# Side-chain swaps in a minibinder against a Mycobacteriales protein

The target was a Mycobacteriales protein annotated as "twin-arginine translocation pathway signal", or possibly one domain of it.

Target sequence: MAAAGTAYATVYRDDVATSAESAHDVVAAADDGTVALLSYSPKSLDADLAKGQSHLTGQFLTYYKEFTTKVVKPAATENNVETKAQVIRSAVSRLSADDAQVLSFVNQSTTSKTKPEPELTSSSVKISLQRVNGEWLISSFDPV

Starting minibinder sequence: SNIFYALFYAFILPFPNPSTMKRKIKFFVELAKGESEEEIEELERALRRMIRRDIDDPEEVEALEKFLEKLMKEARQ

This is the structural model for those sequences.
């Protein structure tokens, strides 16, 4: 039964490594995407918004493009808005082959022309992700 | 509803001035066109909360809420 044992060990090991790799990739995608979506400055605005866009898929990507064009770019330019985000804690709450959810606690620091003192805010976010062509991309941001 | 998954993103991005708030209001009211009355009412409540959270001046709050009310009336036609 050496051939059968070898096939089992190979298949089982690949499944475990794939699951662990998927969990790591999901958390990294959620954390990196969250920081990108919630961080930008006037000095690098176009690059910041493009970076946020690269983490997104589906209808959220469509709305992000329109919202950033119509709201974020004018606001950041007119009021010199700068915001930086940091993921304090995150955890996978659901994981399947092509869908995942991550719960995150996120801090933001925001300044603007009219409020130069940093304003600190915290949020609890449920991040939904979809696997698209081997990449984990954010499909929604929801309250917890 | 599809319109609300983007709303939370806009909610946690603070832009504390009236001109930016008008841009947010216009954006979401346009997205709400053709949605159910229940979804439109929920959006209006969420936008009023955002105005009151982000805008300190009571006169500006009142003006923005009237602006929202006008746009929501037009969207319901």
């Amino acid at each position: 039964m050496a051939a059968a044992g070898t096939a089992y060990a190979t298949v089982y090991r690949d499944d475990v490594a794939t699951s662990a790799e998927s969990a790591h990739d999901v958390v990294a995608a959620a954390d990196d995407g969250t920081v990108a979506l919630l961080s930008y400055s006037p000095k690098s605005l176009d690059a910041d918004l493009a970076k946020g866009q690269s983490h997104l898929t589906g209808q959220f990507l469509t709305y992000y493009k329109e919202f950033t064009t119509k709201v974020v770019k004018p606001a950041a330019t007119e009021n010199n808005v700068e915001t930086k985000a940091q993921v304090i804690r995150s955890a996978v709450s659901r994981l399947s082959a092509d869908d995942a959810q991550v719960l995150s606690f996120v801090n933001q620091s925001t300044t603007s022309k009219t409020k130069p003192e940093p304003e600190l805010t915290s949020s609890s976010v449920k991040i939904s992700l979809q696997r698209v062509n081997g990449e984990w991309l954010i499909s929604s941001f929801d309250p917890v | 509803s599809n319109i609300f998954y983007a709303l939370f993103y806009a909610f946690i991005l603070p832009f504390p001035n009236p001109s930016t708030m008008k841009r947010k209001i216009k954006f979401f009211v346009e997205l709400a066109k053709g949605e159910s009355e229940e979804e439109i009412e929920e959006l209006e409540r969420a936008l009023r909360r955002m105005i009151r959270r982000d805008i300190d001046d009571p006169e500006e709050v009142e003006a923005l809420e009237k602006f929202l009310e006008k746009l929501m009336k037009e969207a319901r036609q």

All structures and binding effects described here came from computational prediction, and none was measured.

1. F27M likely made the binder much looser than the starting design, which served as the first template (the best design so far). Binder Phe27, in helix 2, had rested against target Glu66, Phe67, Lys70 and Val71. With methionine there, no reliable bound arrangement was found. Methionine is hydrophobic but narrow and flexible, which suggested that this patch needed the broad, rigid face of a ring. The swap was dropped.

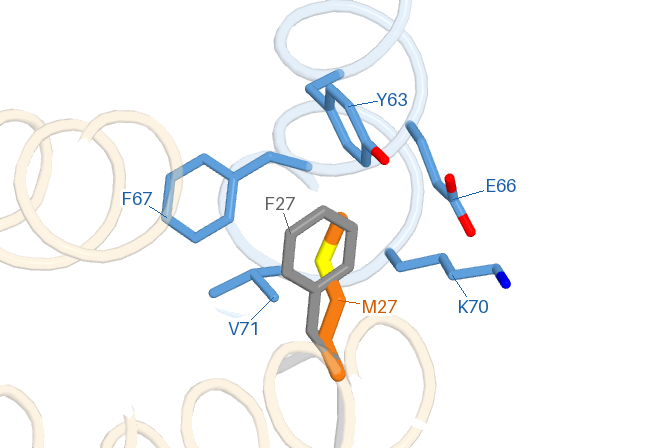
F27M beside target Tyr63, Glu66, Phe67, Lys70 and Val71, with the old side chain in gray, the new one in orange and target residues in blue. These views use one predicted model apiece and draw its polar contacts as dashes; only those that persist from model to model count as bonds in the text.

2. For N2F+F8Y+D54E, the computed outcome against the template was negative for binding. In helix 1, binder Phe8 had contacted target Val125, Phe141, Asp142 and Pro143, whereas tyrosine kept only Phe141. Binder position 2 traded a graze of target Gln59 for one of Tyr63, and position 54 made no lasting contact. The binder also moved, bringing its Phe11 onto the target. The added hydroxyl may have suited the largely nonpolar site poorly, though its effect was not isolated.

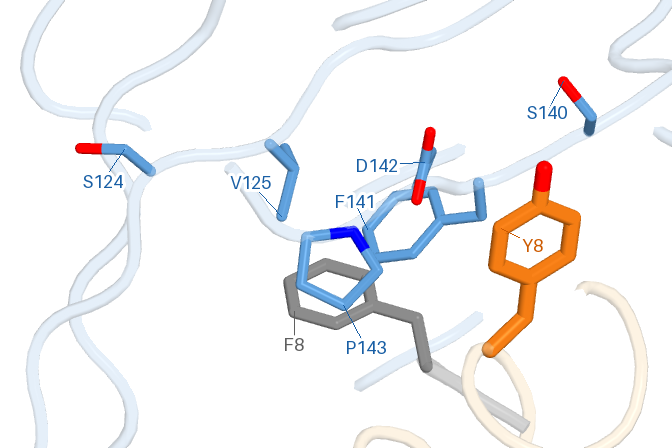
F8Y with target Val125, Phe141, Asp142 and Pro143.

3. Against the template, the A10G+I40L+D56P variant won on predicted affinity. Binder Ala10, in helix 1, had touched target Phe67, but none of the new residues held a steady contact, whether Gly10, Leu40 in helix 3 or Pro56 in a loop. The binder settled differently: its Phe11 gained a backbone hydrogen bond to target Gln108 and contacts with Ser123 and Val125, while its Ile12 left target Leu38 and Phe141. Removing a methyl group may have let helix 1 reseat, but the other swaps could also have contributed. All three were carried into the new template.

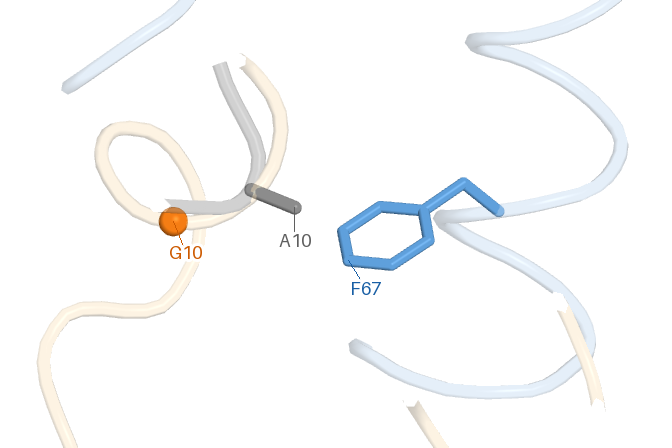
A10G next to target Phe67.

4. Variant Y9A+F15I+F27N was predicted to be strongly affinity-lowering. Binder Tyr9, in helix 1, had lain against target Phe60, Tyr63 and Phe67 and hydrogen-bonded to the backbone of Tyr63 and Tyr64. Binder Phe15, in the following loop, had reached target Asn79, Val81 and Ser112. With both rings gone along with that of Phe27, the binder could not be placed reliably. Replacing Phe27 alone had already done that, so little could be concluded about the other two positions.

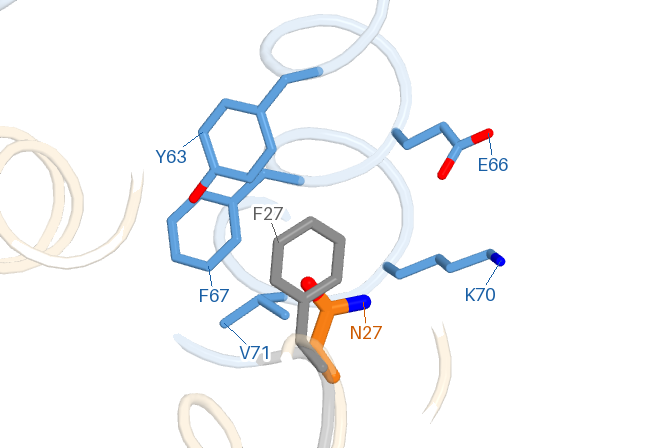
F27N with target Tyr63, Glu66, Phe67, Lys70 and Val71.

5. Given F8Y+Y9V+T20M, the binder was expected to bind the target far worse. Binder Val9 still met target aromatic rings but lacked tyrosine's hydrogen bonds to the target backbone. Binder position 8 exchanged target Leu37 and Phe60 for Asp142 and Pro143, and Met20 in helix 2 added a contact with target Asn79. The backbone hydrogen bonds from binder Phe11 to target Gln108 and from binder Ile12 to target Tyr40 both disappeared, suggesting a less secure seat for helix 1.

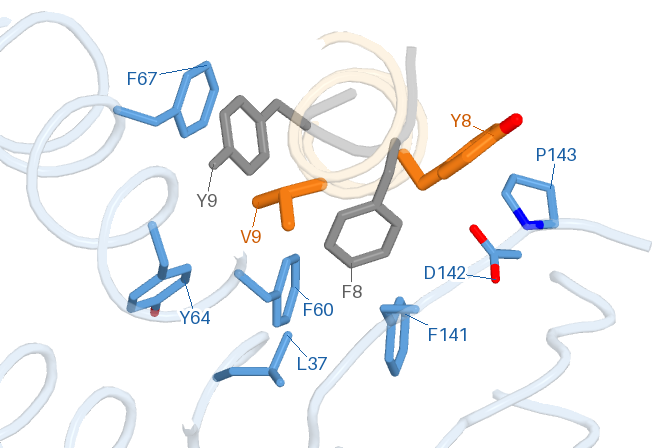
F8Y+Y9V among target Leu37, Phe60, Tyr64, Phe67 and Phe141.

6. Applied to the template, I12M+F15M+F27A was predicted to be highly detrimental to binding. Binder Ile12, at the end of helix 1, had nestled against target Leu37, Tyr64 and Phe67. Flexible methionines replaced it and the loop's Phe15, while alanine removed the ring at position 27, and no credible complex emerged. Losing Phe27 may have been enough to account for this.

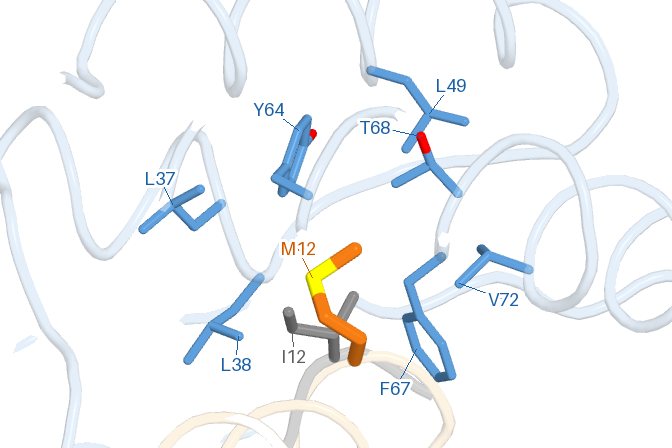
I12M near target Leu37, Leu38, Tyr64, Phe67 and Val72.

7. F4L+P14D+N17R made the modelled binder much looser than the template. Binder Phe4, in helix 1, had contacted target Asp142. In the binder's loop, Pro14 had leaned on target Thr110 and Asn17 had brushed target Asn79. The variant had no dependable binding position. Proline restricts the backbone, so aspartate may have slackened the loop, although the new charges and the lost ring were also possible causes.

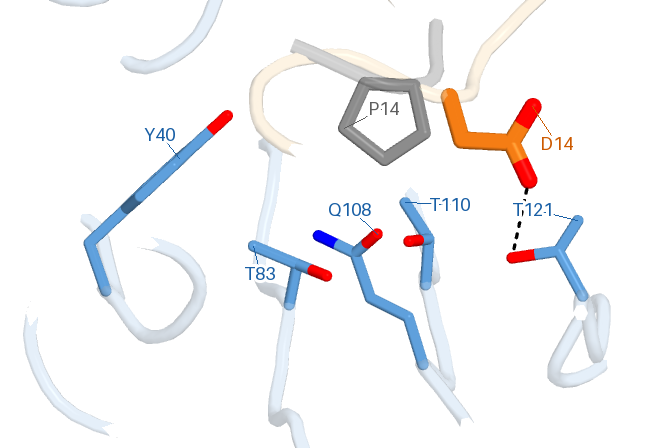
P14D with target Tyr40, Thr83, Gln108, Thr110 and Thr121.

8. For R23K, the computed outcome was strongly negative for binding. Binder Arg23, in helix 2, had lain along target Val71 and Pro74 and formed a salt bridge with Glu78. Lysine did all the same things, so the contacts did not explain the loss. Arginine's flat guanidinium group can make paired hydrogen bonds to a carboxylate, which might have mattered here. Keeping the positive charge was not sufficient.

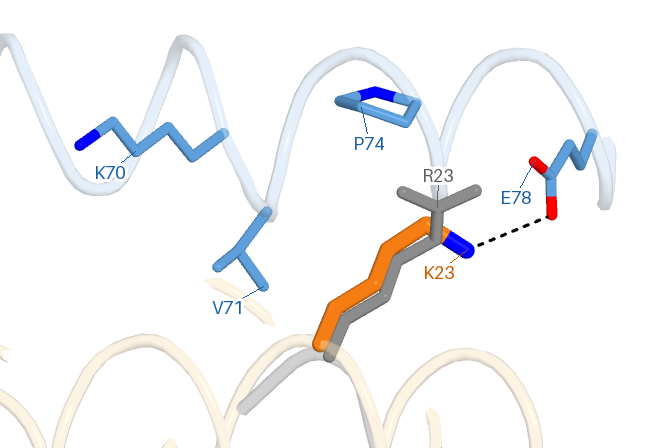
R23K beside target Lys70, Val71, Pro74 and Glu78.

9. Against the template, the P14A variant lost heavily on predicted affinity. Where the loop proline had rested on target Thr110, alanine only skimmed target Tyr40 and Gln108. The binder moved, and although its Phe15 gained target Tyr40, its Phe11 lost the hydrogen bond to target Gln108 and the contacts with Ser123 and Val125. This single swap suggested that proline shaped the loop and thereby positioned the end of helix 1.

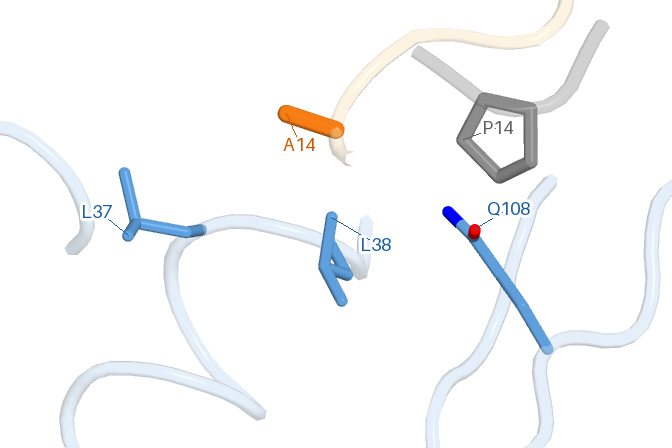
P14A near target Leu37, Leu38 and Gln108, with the old binder laid onto the new pose.

10. Variant I12L+N17D+L40R was modelled as affinity-lowering. Binder Leu12 kept the backbone hydrogen bond to target Tyr40 and the contacts with Tyr64 and Phe67, but no longer reached Leu37. Binder Asp17 grazed target Asn79 as asparagine had, and Arg40 stayed off the interface. Leucine branches one carbon farther from the backbone than isoleucine and may have fitted less snugly, though either new charge could have shared the blame.

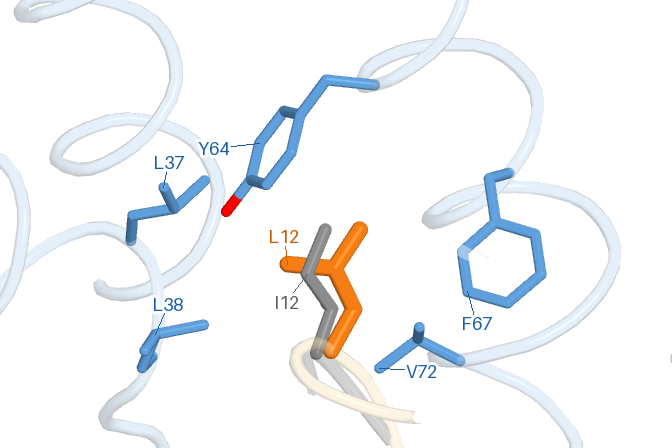
I12L among target Leu37, Leu38, Tyr64, Phe67 and Val72.

11. With F8L+F11M+F27A, the binder was expected to bind far worse. Binder Phe8 had contacted target Leu37, Phe60 and Phe141, while binder Phe11 had covered Ser123, Val125, Phe141 and Pro143 on the target's strands. These swaps stripped rings from both contacting helices, and no convincing complex remained. Because Phe27 went too, the result did not show that positions 8 and 11 each required a ring.

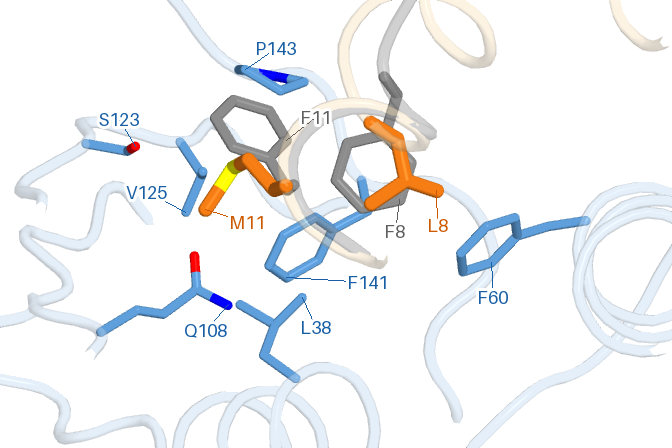
F8L+F11M with target Phe60, Gln108, Ser123, Val125, Phe141 and Pro143.

12. Applied to the template, K24I was predicted to be beneficial for binding. Binder Lys24, in helix 2, had lain against target Phe67, whereas isoleucine only brushed Val71. Elsewhere, binder Tyr5 gained a backbone hydrogen bond to target Tyr63, binder Phe8 met that same residue, and binder Leu7 reached target Pro143. Binder Phe15 left target Asn79, Val81 and Ser112. Removing a charge beside a hydrophobic surface may have lowered the cost of shedding water and let the neighbours adjust. This variant became the template.

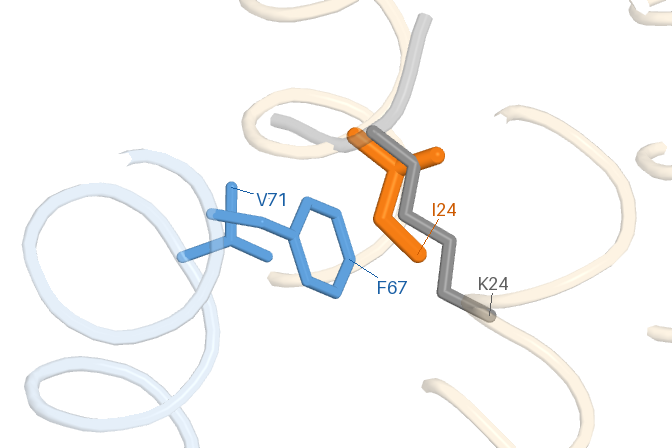
K24I beside target Phe67 and Val71.

13. Y5Q+L7I+I24L made the binder looser than the template in the prediction. In helix 1, binder Gln5 kept only a light touch on target Tyr63, without the hydrogen bond, and Ile7 lost target Pro143. Binder Leu24 engaged target Phe67 and Val71 more fully than isoleucine had, but its neighbour Arg23 lost hold of Val71. The extra contact at position 24 apparently did not offset the losses.

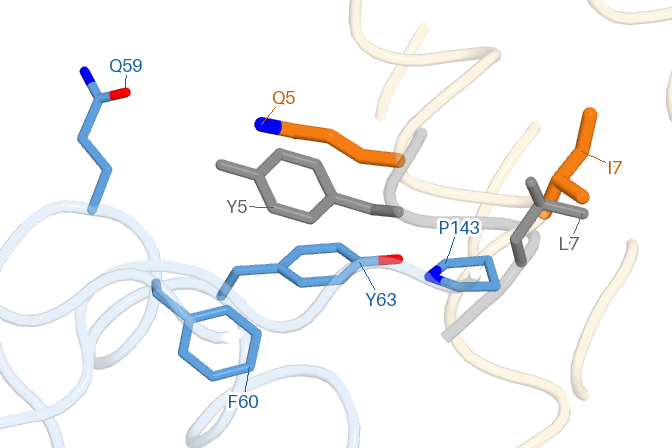
Y5Q+L7I with target Gln59, Phe60, Tyr63 and Pro143.

14. For F15S, the computed outcome was roughly flat for binding. In this template, binder Phe15 lay across target Thr110, Glu119 and Thr121, and serine replaced those contacts with a hydrogen bond to Glu119. That patch is polar, so a small hydroxyl-bearing residue plausibly served about as well as a large ring. The template kept Phe15.

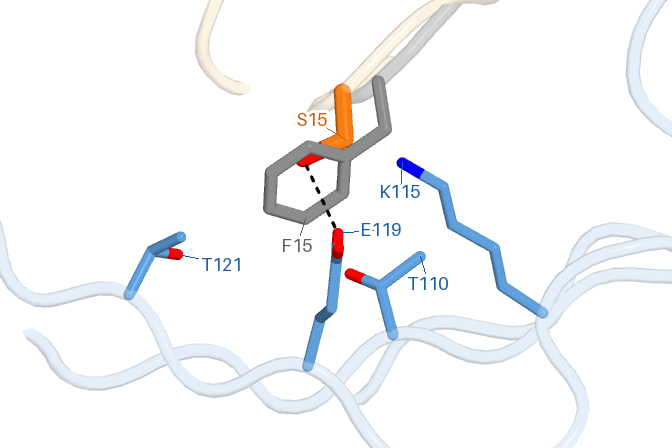
F15S near target Thr110, Lys115, Glu119 and Thr121.

15. Against the template, the F8Y+I12E+I24V variant lost on predicted affinity. Binder Ile12 had sat against target Tyr64, Phe67 and Val72, with a backbone hydrogen bond to Tyr40, but glutamate merely grazed target Gln108 and Thr121. Binder position 8 lost target Phe60, Tyr63, Tyr64 and Phe141, while Val24 still skimmed target Val71. The binder was repositioned, perhaps because burying a carboxylate among nonpolar side chains is costly.

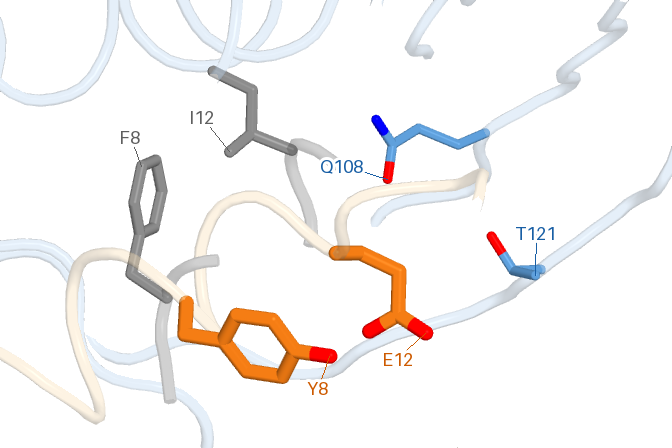
F8Y+I12E near target Gln108 and Thr121, with the old binder laid onto the new pose.

16. Variant L7R+F8I+L31R was predicted to be affinity-enhancing. Binder Leu31, in helix 2, had made no lasting contact, whereas arginine formed a salt bridge with target Glu66. Binder Arg7 let go of target Pro143, which binder Ile8 took up in place of Phe8's aromatic partners. Binder Tyr5 also gained target Phe60, and binder Ile12 traded target Val72 for Tyr63. The salt bridge was a plausible source of the gain, but it was never tested alone. All three swaps entered the template.

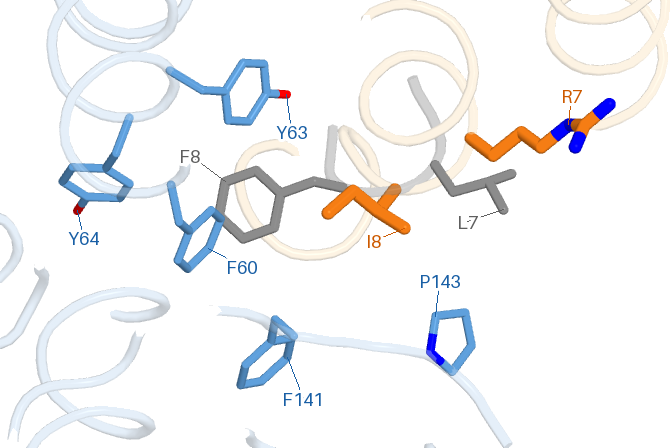
L7R+F8I with target Phe60, Tyr63, Tyr64, Phe141 and Pro143.

17. Given P14F+R23Q+F27M, the binder was expected to bind far worse. The swaps removed the loop proline, the charge that paired with target Glu78, and the ring that lay against target Tyr63, Glu66, Phe67, Lys70 and Val71. No trustworthy bound structure resulted, consistent with the sensitivity that each position had shown when changed alone.

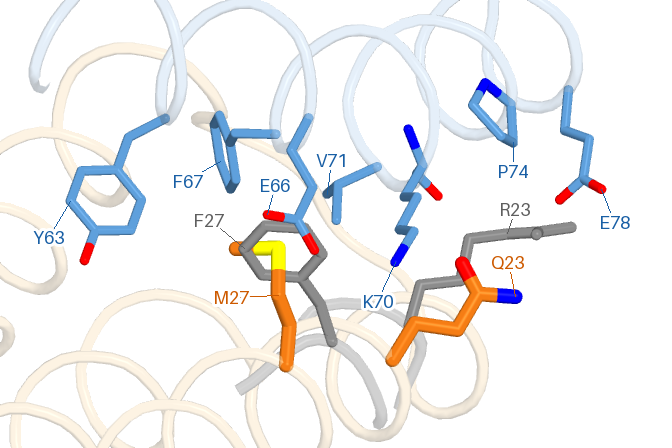
R23Q+F27M along target Glu66, Phe67, Lys70, Val71, Pro74 and Glu78.

18. Applied to the template, Y5H+F15M+F27G was predicted to be highly detrimental to binding. Binder His5 kept target Tyr63 but lost Phe60, and binder Met15 retained only target Glu119. Binder Gly27 held none of the ring's contacts, and its neighbour Phe28 lost target Phe67. Glycine probably left a gap and may have weakened helix 2, although the accompanying swaps could have added to the cost.

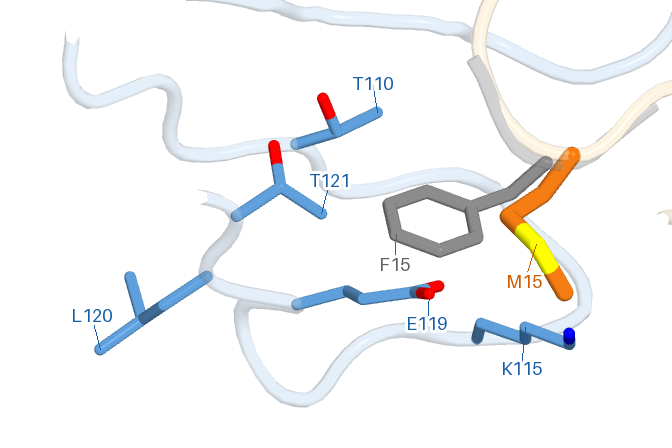
F15M beside target Thr110, Lys115, Glu119, Leu120 and Thr121.

19. Y5M+F11M+P56E made the modelled binder looser than the template. Binder Met11 preserved Phe11's contacts and backbone hydrogen bond and added target Leu38. Binder Met5 kept target Tyr63 but lost Phe60, and Glu56 in the binder loop only brushed target Lys115. Contacts were also gained elsewhere, so they did not readily explain the decline. Exchanging two rings and a proline for flexible residues may have made the bound shape costlier to adopt.

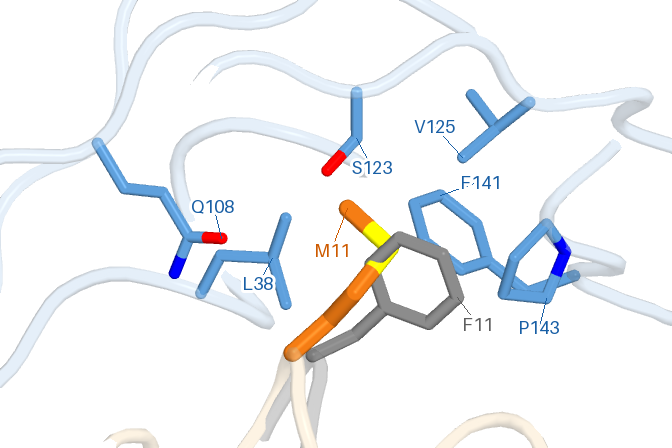
F11M with target Leu38, Gln108, Ser123, Val125, Phe141 and Pro143.

The best design overall was variant 16, which carried L7R+F8I+A10G+K24I+L31R+I40L+D56P relative to the start. It was predicted to bind far better than the starting design, and its interface was modelled with confidence.

Final sequence: SNIFYARIYGFILPFPNPSTMKRIIKFFVERAKGESEEELEELERALRRMIRRDIPDPEEVEALEKFLEKLMKEARQ

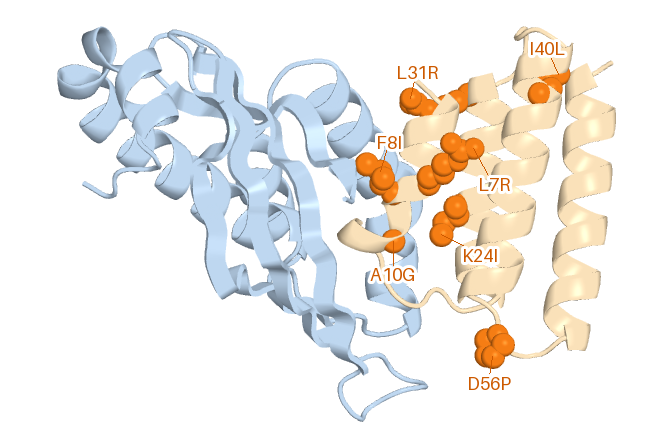
The whole final complex, with the target in pale blue, the binder in pale orange and the side chains that differ from the start as orange spheres.

On binder helix 2, the predictions favored phenylalanine at position 27, lying on the target helix around Phe67 and Val71, and arginine at 23, paired with target Glu78. Even methionine and lysine, respectively, were poor substitutes. Isoleucine was preferred to lysine at binder position 24, and Arg31 opposite target Glu66 belonged to a favorable combination. In the binder's loop, the predictions strongly favored Pro14, whereas position 15 accepted either phenylalanine or serine.

On helix 1, the evidence came from grouped swaps and was less certain. The favored binder set Tyr5, Tyr9 and Ile12 against the target's aromatic cluster of Phe60, Tyr63, Tyr64 and Phe67, and laid Phe11 on the target's strands. The backbone at binder positions 11 and 12 hydrogen-bonded to target Gln108 and Tyr40, respectively. Smaller residues, isoleucine at 8 and glycine at 10, were compatible with this arrangement.

The predictions argued most firmly against replacing binder Pro14, Arg23 or Phe27. More tentatively, they disfavored tyrosine at 8, a negative charge at 12, and removing the rings at 5, 9 or 11.